Biochemist: The target is a pyridoxamine 5'-phosphate oxidase N-terminal domain-containing protein: MKHDELLQFLRRYRLAVQASVTPDGAPQAAVVGFAVSDELEIVFDTVESTRKYGNLRADPRVALVVGWDDAITAQIEGVADFPTGSELEHIRACYFTAYPDGRDRLAWPGITHVRVRPAWIRYSDFTQDPPHIEELTL

The starting binder is a nanobody, numbered sequentially along its chain: EVKLVESGGGLVQPGGSLRLSCAASGFTSGDLWNGWYRQTPGKQRDLVADIFSDGSTNYGDSVKGRFTISRDNTKNTVYLQMNSLKPEDTAVYYCAAIALDPPLEMYWGQGTQVTVSS

Structure prediction before any mutation:
Amino acid sequence: MKHDELLQFLRRYRLAVQASVTPDGAPQAAVVGFAVSDELEIVFDTVESTRKYGNLRADPRVALVVGWDDAITAQIEGVADFPTGSELEHIRACYFTAYPDGRDRLAWPGITHVRVRPAWIRYSDFTQDPPHIEELTL
Amino acid sequence: EVKLVESGGGLVQPGGSLRLSCAASGFTSGDLWNGWYRQTPGKQRDLVADIFSDGSTNYGDSVKGRFTISRDNTKNTVYLQMNSLKPEDTAVYYCAAIALDPPLEMYWGQGTQVTVSS
Repeated sequence: MKHDELLQFLRRYRLAVQASVTPDGAPQAAVVGFAVSDELEIVFDTVESTRKYGNLRADPRVALVVGWDDAITAQIEGVADFPTGSELEHIRACYFTAYPDGRDRLAWPGITHVRVRPAWIRYSDFTQDPPHIEELTL
Repeated sequence: EVKLVESGGGLVQPGGSLRLSCAASGFTSGDLWNGWYRQTPGKQRDLVADIFSDGSTNYGDSVKGRFTISRDNTKNTVYLQMNSLKPEDTAVYYCAAIALDPPLEMYWGQGTQVTVSS
């Protein structure tokens, strides 16, 4: 699978399930609204008071699932960070392309933006026989 | 067996500098990511700085401009250069690594104490 094909797939979706771990290793998951950059970086907003924020600050490993209702899905594993300065402006621009209303949320107390840099992606298309499965290591 | 060993902690006066080192061994394919965290009593660990395998770096707001993370691949060692130290930088500093193989396995050092006091 080519980089551009995966990007096109991810951009069909507005929601992902993201998973993080508590300090003692318990899994937690939540739905997030996301955007994806041309570099395959995933961006979502959240609030600093959420469990996912605290988890990712203490252990930046994150998993994401995109697509689940068409027998085609992407699994993403990577590392989260919390850009500031000009890099924050860059990821915000990416996010607002998918979520223009995200600009209104800038006024929320504790609003923050999370970037996920993928290390591994599996694309699985079960509409084919045998299923078409591709993996990227980044 | 993967092992991370920190060194370079100690007592320093405000305005001084320290350089922390984290020597790594046992990685079969290297690491994807290295980080420095710090922890004060009663608080969770905070990310201080990190560095990805492509050389890109990030810093916590309270240390940006004062601390520099770097990596020497020939020595398998990650450094944290800490300049303009303040009493609020007093903490136990931990290095961490995320493995490339097995993917995304995370390892921690034992920690090194940094104390900034006059």

Structural biologist: However plausible, all the structures and binding effects here are computed, not measured.

Biochemist: Would L104I hurt how this binder sticks to the target?

Structural biologist: Yes, it's predicted to hurt, so the starting design remains our reference, the best so far. The binder's L104, in CDR3, rests against target E77 and A119 while its backbone hydrogen-bonds to target R61. With isoleucine, no reliable bound arrangement emerges. Both side chains are hydrophobic, so branching nearer the backbone may be the difficulty.

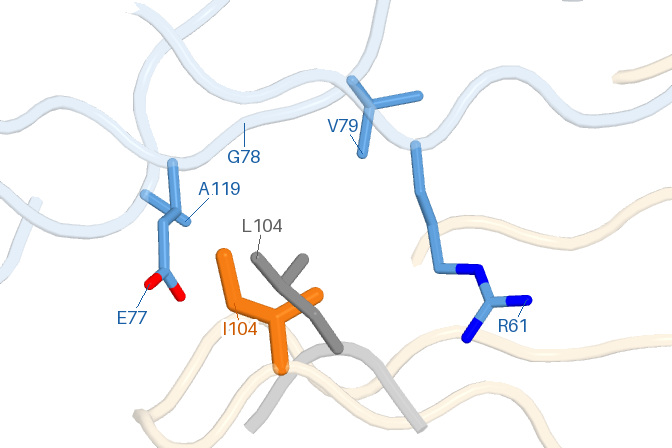
L104I with target R61, E77, G78, V79 and A119, showing the old side chain in gray, the new in orange and target residues in blue. The close-ups each come from a single predicted structure, whose polar contacts are dashed; the text follows the consensus of the predictions, so the two can differ.

Biochemist: How does the L104S substitution alter the interaction?

Structural biologist: The predicted interaction is greatly diminished, and the binder's placement becomes uncertain. Serine is small and polar, so it probably cannot cover target A119 and the carbon stem of E77 as leucine does.

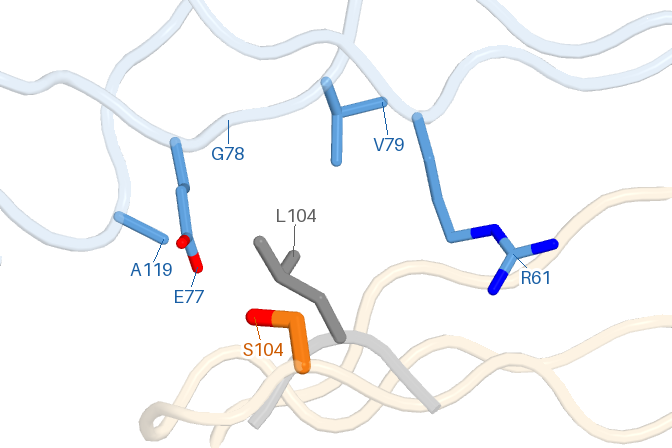
L104S beside target R61, E77, G78, V79 and A119.

Biochemist: I'm curious whether I98Y leaves the target bound more firmly than the reference does.

Structural biologist: No, far less firmly, by prediction. In CDR3, I98 nestles against target P60, R61 and V79. The tyrosine variant has no dependable pose to inspect, but its ring may be too bulky for that space.

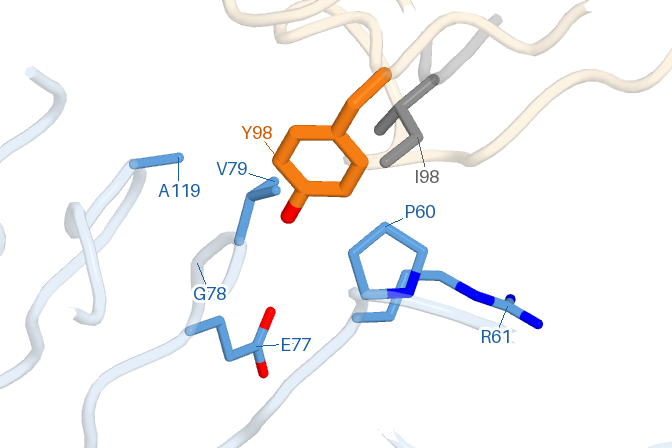
I98Y with target P60, R61, E77, G78, V79 and A119.

Biochemist: Assess whether N58K damages binding.

Structural biologist: It doesn't; predicted binding improves, and this becomes the reference. In CDR2, N58 only grazes target D81. Lysine lies against D81 and reaches target E87 for a salt bridge, which may outweigh the nearby positive charge of target R115. Elsewhere, binder D46 pairs with target R57, and binder L100 and P102 meet target A119 and W120 respectively, while binder I98 loses target V79.

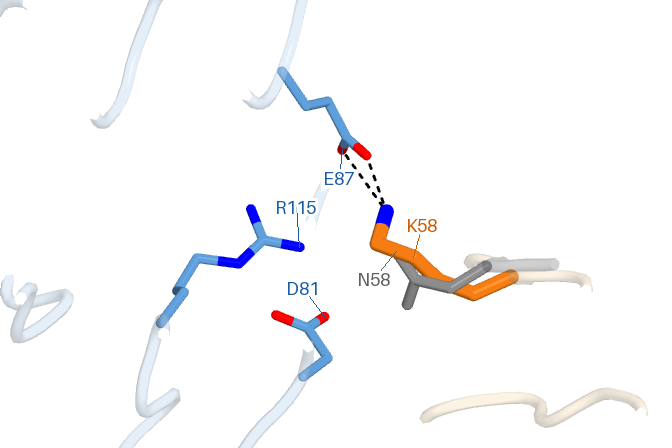
N58K near target D81, E87 and R115.

Biochemist: Consider P103R. Does it raise, lower, or preserve binding?

Structural biologist: It sharply lowers predicted binding in this trial. The CDR3 proline hardly meets target E77, and the arginine variant cannot be placed with confidence, so contacts don't explain the drop. Proline's rigidity may support the loop in this reference.

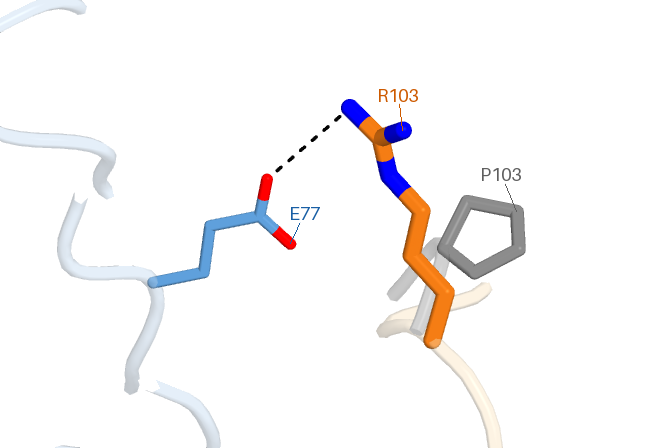
P103R next to target E77.

Biochemist: Does F52Y together with L100I improve binding?

Structural biologist: No, the pair is expected to make it worse. Either ring at CDR2 position 52 lies against target V79 and R117. In CDR3, L100 touches target A119, whereas isoleucine has no lasting partner, and binder L104 picks up A119 instead. The cost could come from the added hydroxyl, the altered branching or both.

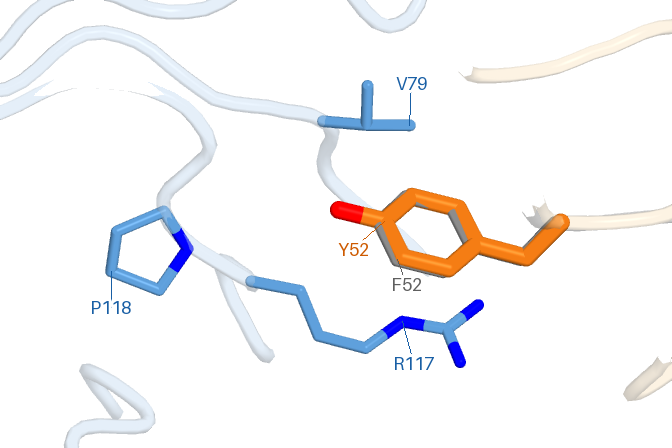
F52Y with target V79, R117 and P118.

Biochemist: Would L104S hurt now that the reference carries K58?

Structural biologist: Yes, it's predicted to hurt badly again. Here leucine fits against target R61, E77 and G78, with its backbone hydrogen bond to R61 intact. Serine gives no trustworthy complex, suggesting that the gain in CDR2 cannot compensate for losing this packing.

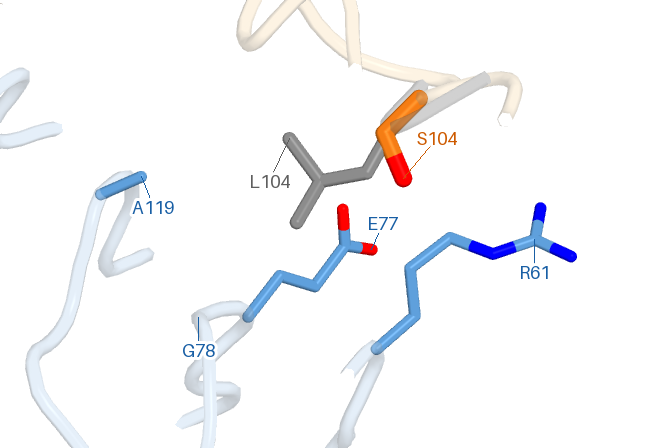
L104S among target R61, E77, G78 and A119.

Biochemist: State how E105Q alters the interaction.

Structural biologist: The computed interaction is enhanced, so Q105 joins K58 in the reference. Both glutamate and glutamine at this CDR3 position merely brush target R61, so direct contacts explain little. Framework Y37 gains a hydrogen bond to the backbone of target A58. Removing a negative charge might also ease the approach to a surface bearing target D59 and E77.

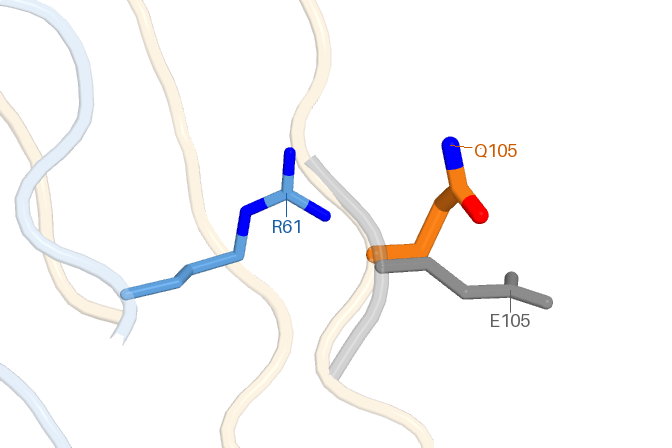
E105Q beside target R61.

Biochemist: Do K58N and M106L together leave the target bound more firmly?

Structural biologist: Yes, more firmly in the prediction, and both enter the reference. Returning to asparagine gives up the salt bridge to target E87, but adds a hydrogen bond to target D81 and removes a positive charge near target R115 and R117. In CDR3, L106 keeps methionine's contacts with target D59 and R61, though not P60.

Binder F52 also gains target D81, binder D54 forms a salt bridge with target R117, and binder I98 regains target V79, while binder L100 leaves target A119. Neither substitution can take the credit alone.

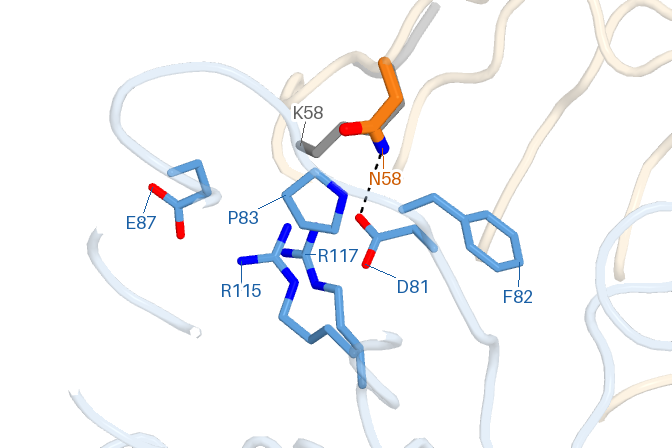
K58N with target D81, F82, P83, E87, R115 and R117.

Biochemist: Assess whether W33L damages binding.

Structural biologist: It does; modelled binding suffers greatly. In CDR1, W33 spans target P60 and V79. Leucine reaches only V79, and binder F52 loses target D81 too. Hydrophobicity alone seems insufficient where a broad ring can cover both the proline and the valine.

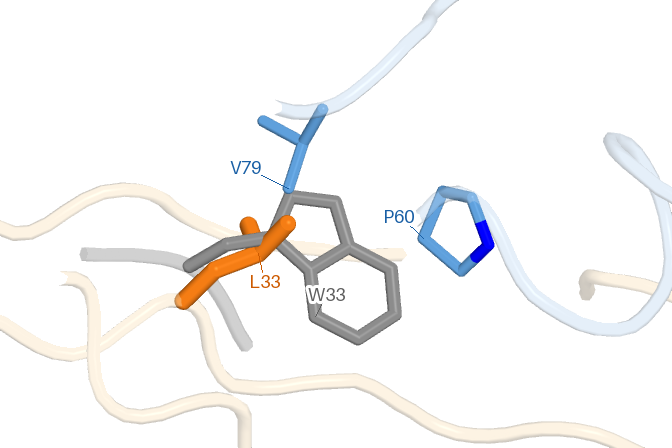
W33L beside target P60 and V79.

Biochemist: Consider L106Y. Does it raise, lower, or preserve binding?

Structural biologist: It should lower it substantially. Binder L106 sits against target D59 and R61, and with tyrosine the binding geometry is unresolved. A site that accommodates methionine and leucine may lack room for a rigid ring.

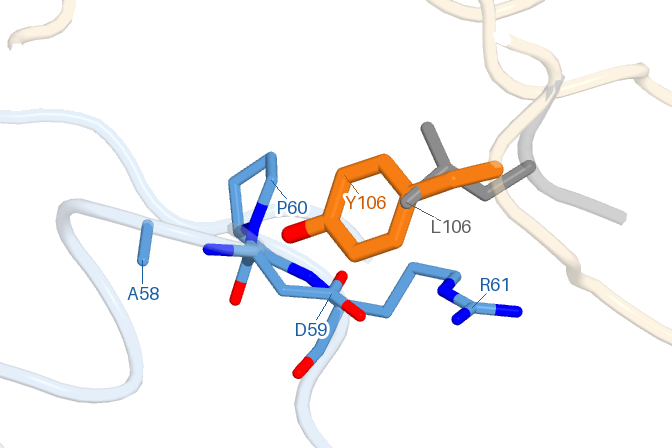
L106Y laid onto the earlier design's pose, with target A58, D59, P60 and R61.

Biochemist: Does combining L104N and L106D improve binding?

Structural biologist: No, predicted binding is far worse, with no convincing pose. In the reference, L104 covers target E77 and G78, and L106 meets target D59 and R61. Polar replacements probably sacrifice that packing, and aspartate could repel D59, but this trial cannot apportion the damage.

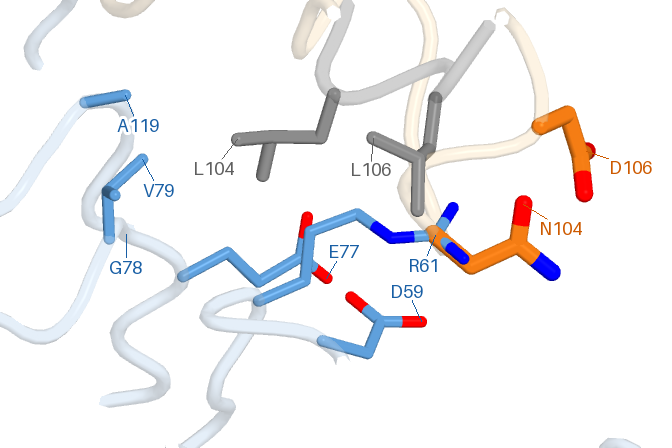
L104N and L106D laid onto the earlier design's pose, with target D59, R61, E77, G78, V79 and A119.

Biochemist: Would W33Y hurt how the binder sticks?

Structural biologist: No, the prediction shows no real effect, and the reference keeps W33. Tyrosine covers target P60 and V79 as tryptophan does, while framework Q44 gains contacts with target P23, A58 and the backbone of G54. Set beside the leucine result, this suggests that an aromatic face is what matters.

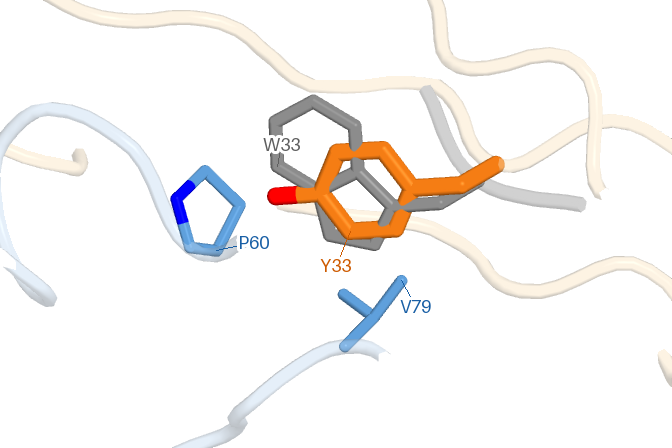
W33Y with target P60 and V79.

Biochemist: How does P103R alter the interaction in the current reference?

Structural biologist: The predicted interaction is enhanced, and R103 is carried forward. Proline has no consistent target contact here, whereas arginine forms a salt bridge with target E77 and lies against target W120, using both its charge and its length. Binder L32 and L47 also gain target V79 and F82 respectively.

The same substitution fares much worse alongside binder K58, E105 and M106. Its value evidently depends on the surrounding sequence, though we cannot tell which difference matters.

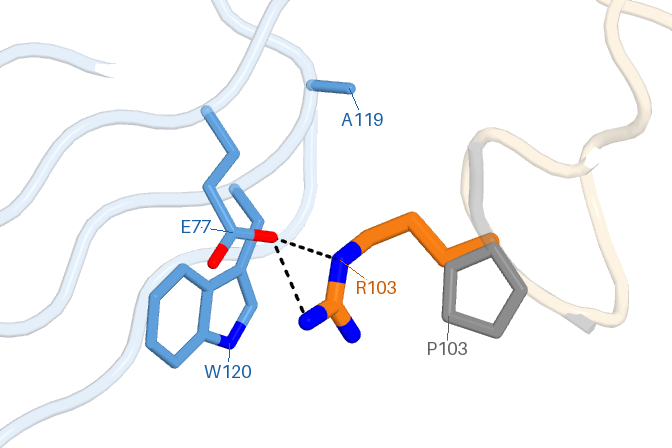
P103R near target E77, A119 and W120.

Biochemist: I'm curious whether L106R leaves the target bound more firmly.

Structural biologist: No, less firmly, as modelled. Arginine keeps leucine's contact with target R61 and adds a salt bridge to target D59, but puts its positive charge beside R61. Binder Q44, L47 and F52 gain contacts, yet binder L32 and W33 both lose target V79, and binder Y37 loses its hydrogen bond to the backbone of target R57. Repulsion and lost packing may outweigh the new bridge.

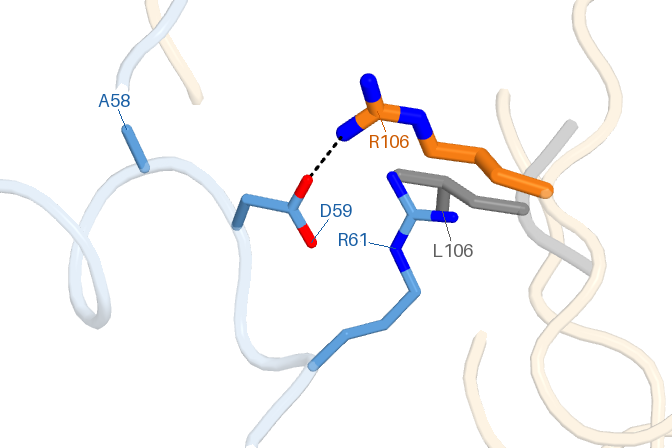
L106R with target A58, D59 and R61.

Biochemist: Assess whether L32R together with L104I damages binding.

Structural biologist: It does; predicted binding suffers severely. In CDR1, position 32 trades packing against target V79 for a hydrogen bond to the backbone of target L138. Binder I104 touches target R61, E77 and G78, but lacks leucine's backbone hydrogen bond to R61 and its contact with target A119. Framework D46 and L47 also lose target R57 and F82. L104I alone is unfavorable in the starting design, so it plausibly contributes, but the share due to L32R is unknown.

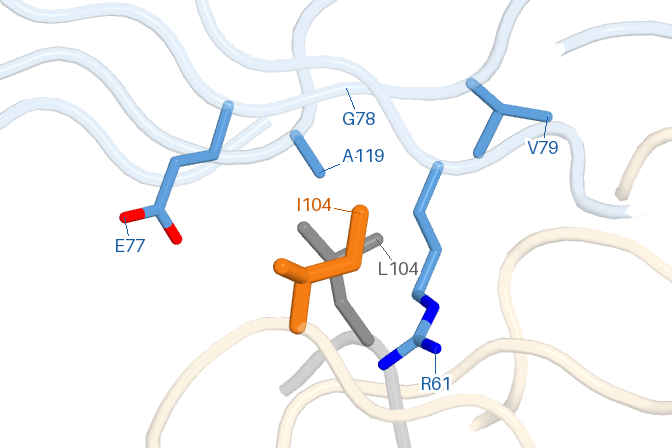
L104I among target R61, E77, G78, V79 and A119.

Biochemist: Which design ranks best overall?

Structural biologist: The one carrying P103R, E105Q and M106L, with position 58 back at asparagine. It is predicted to bind far better than the start, with a confidently modelled interface: EVKLVESGGGLVQPGGSLRLSCAASGFTSGDLWNGWYRQTPGKQRDLVADIFSDGSTNYGDSVKGRFTISRDNTKNTVYLQMNSLKPEDTAVYYCAAIALDPRLQLYWGQGTQVTVSS

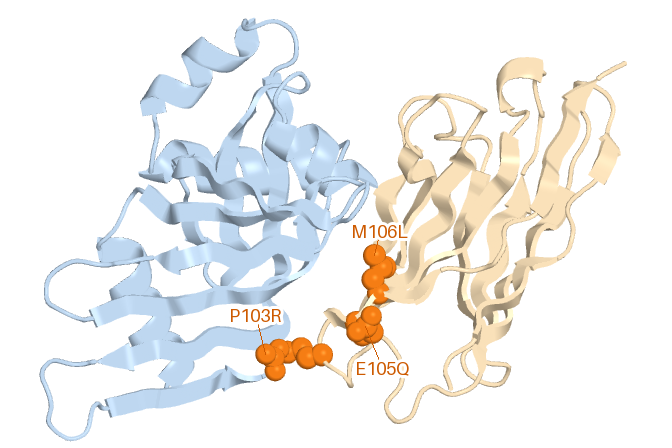
The whole final complex, with the target pale blue, the binder pale orange and side chains that differ from the start as orange spheres.

Biochemist: What does this target want from a binder?

Structural biologist: The predictions favor close-fitting hydrophobic side chains over target P60, R61 and E77 through V79. On the binder, that means an aromatic ring at 33, isoleucine at 98, and leucines at 104 and 106, with the backbone of 104 hydrogen-bonded to target R61. Binder L32 and F52 add cover over target V79.

Around that patch, they favor matched polar partners: binder D54 and S56 with target R117, binder N58 with target D81, and framework Y37 and D46 with target R57, though most of these are not tested individually. Neutral glutamine is preferred to glutamate at binder 105. Arginine at 103 suits target E77 and W120, but helps only in the background with binder N58, Q105 and L106.

They disfavor isoleucine or small polar residues at binder 104, tyrosine at 98 or 106, leucine at 33, and charge at 106, even when that charge makes a salt bridge.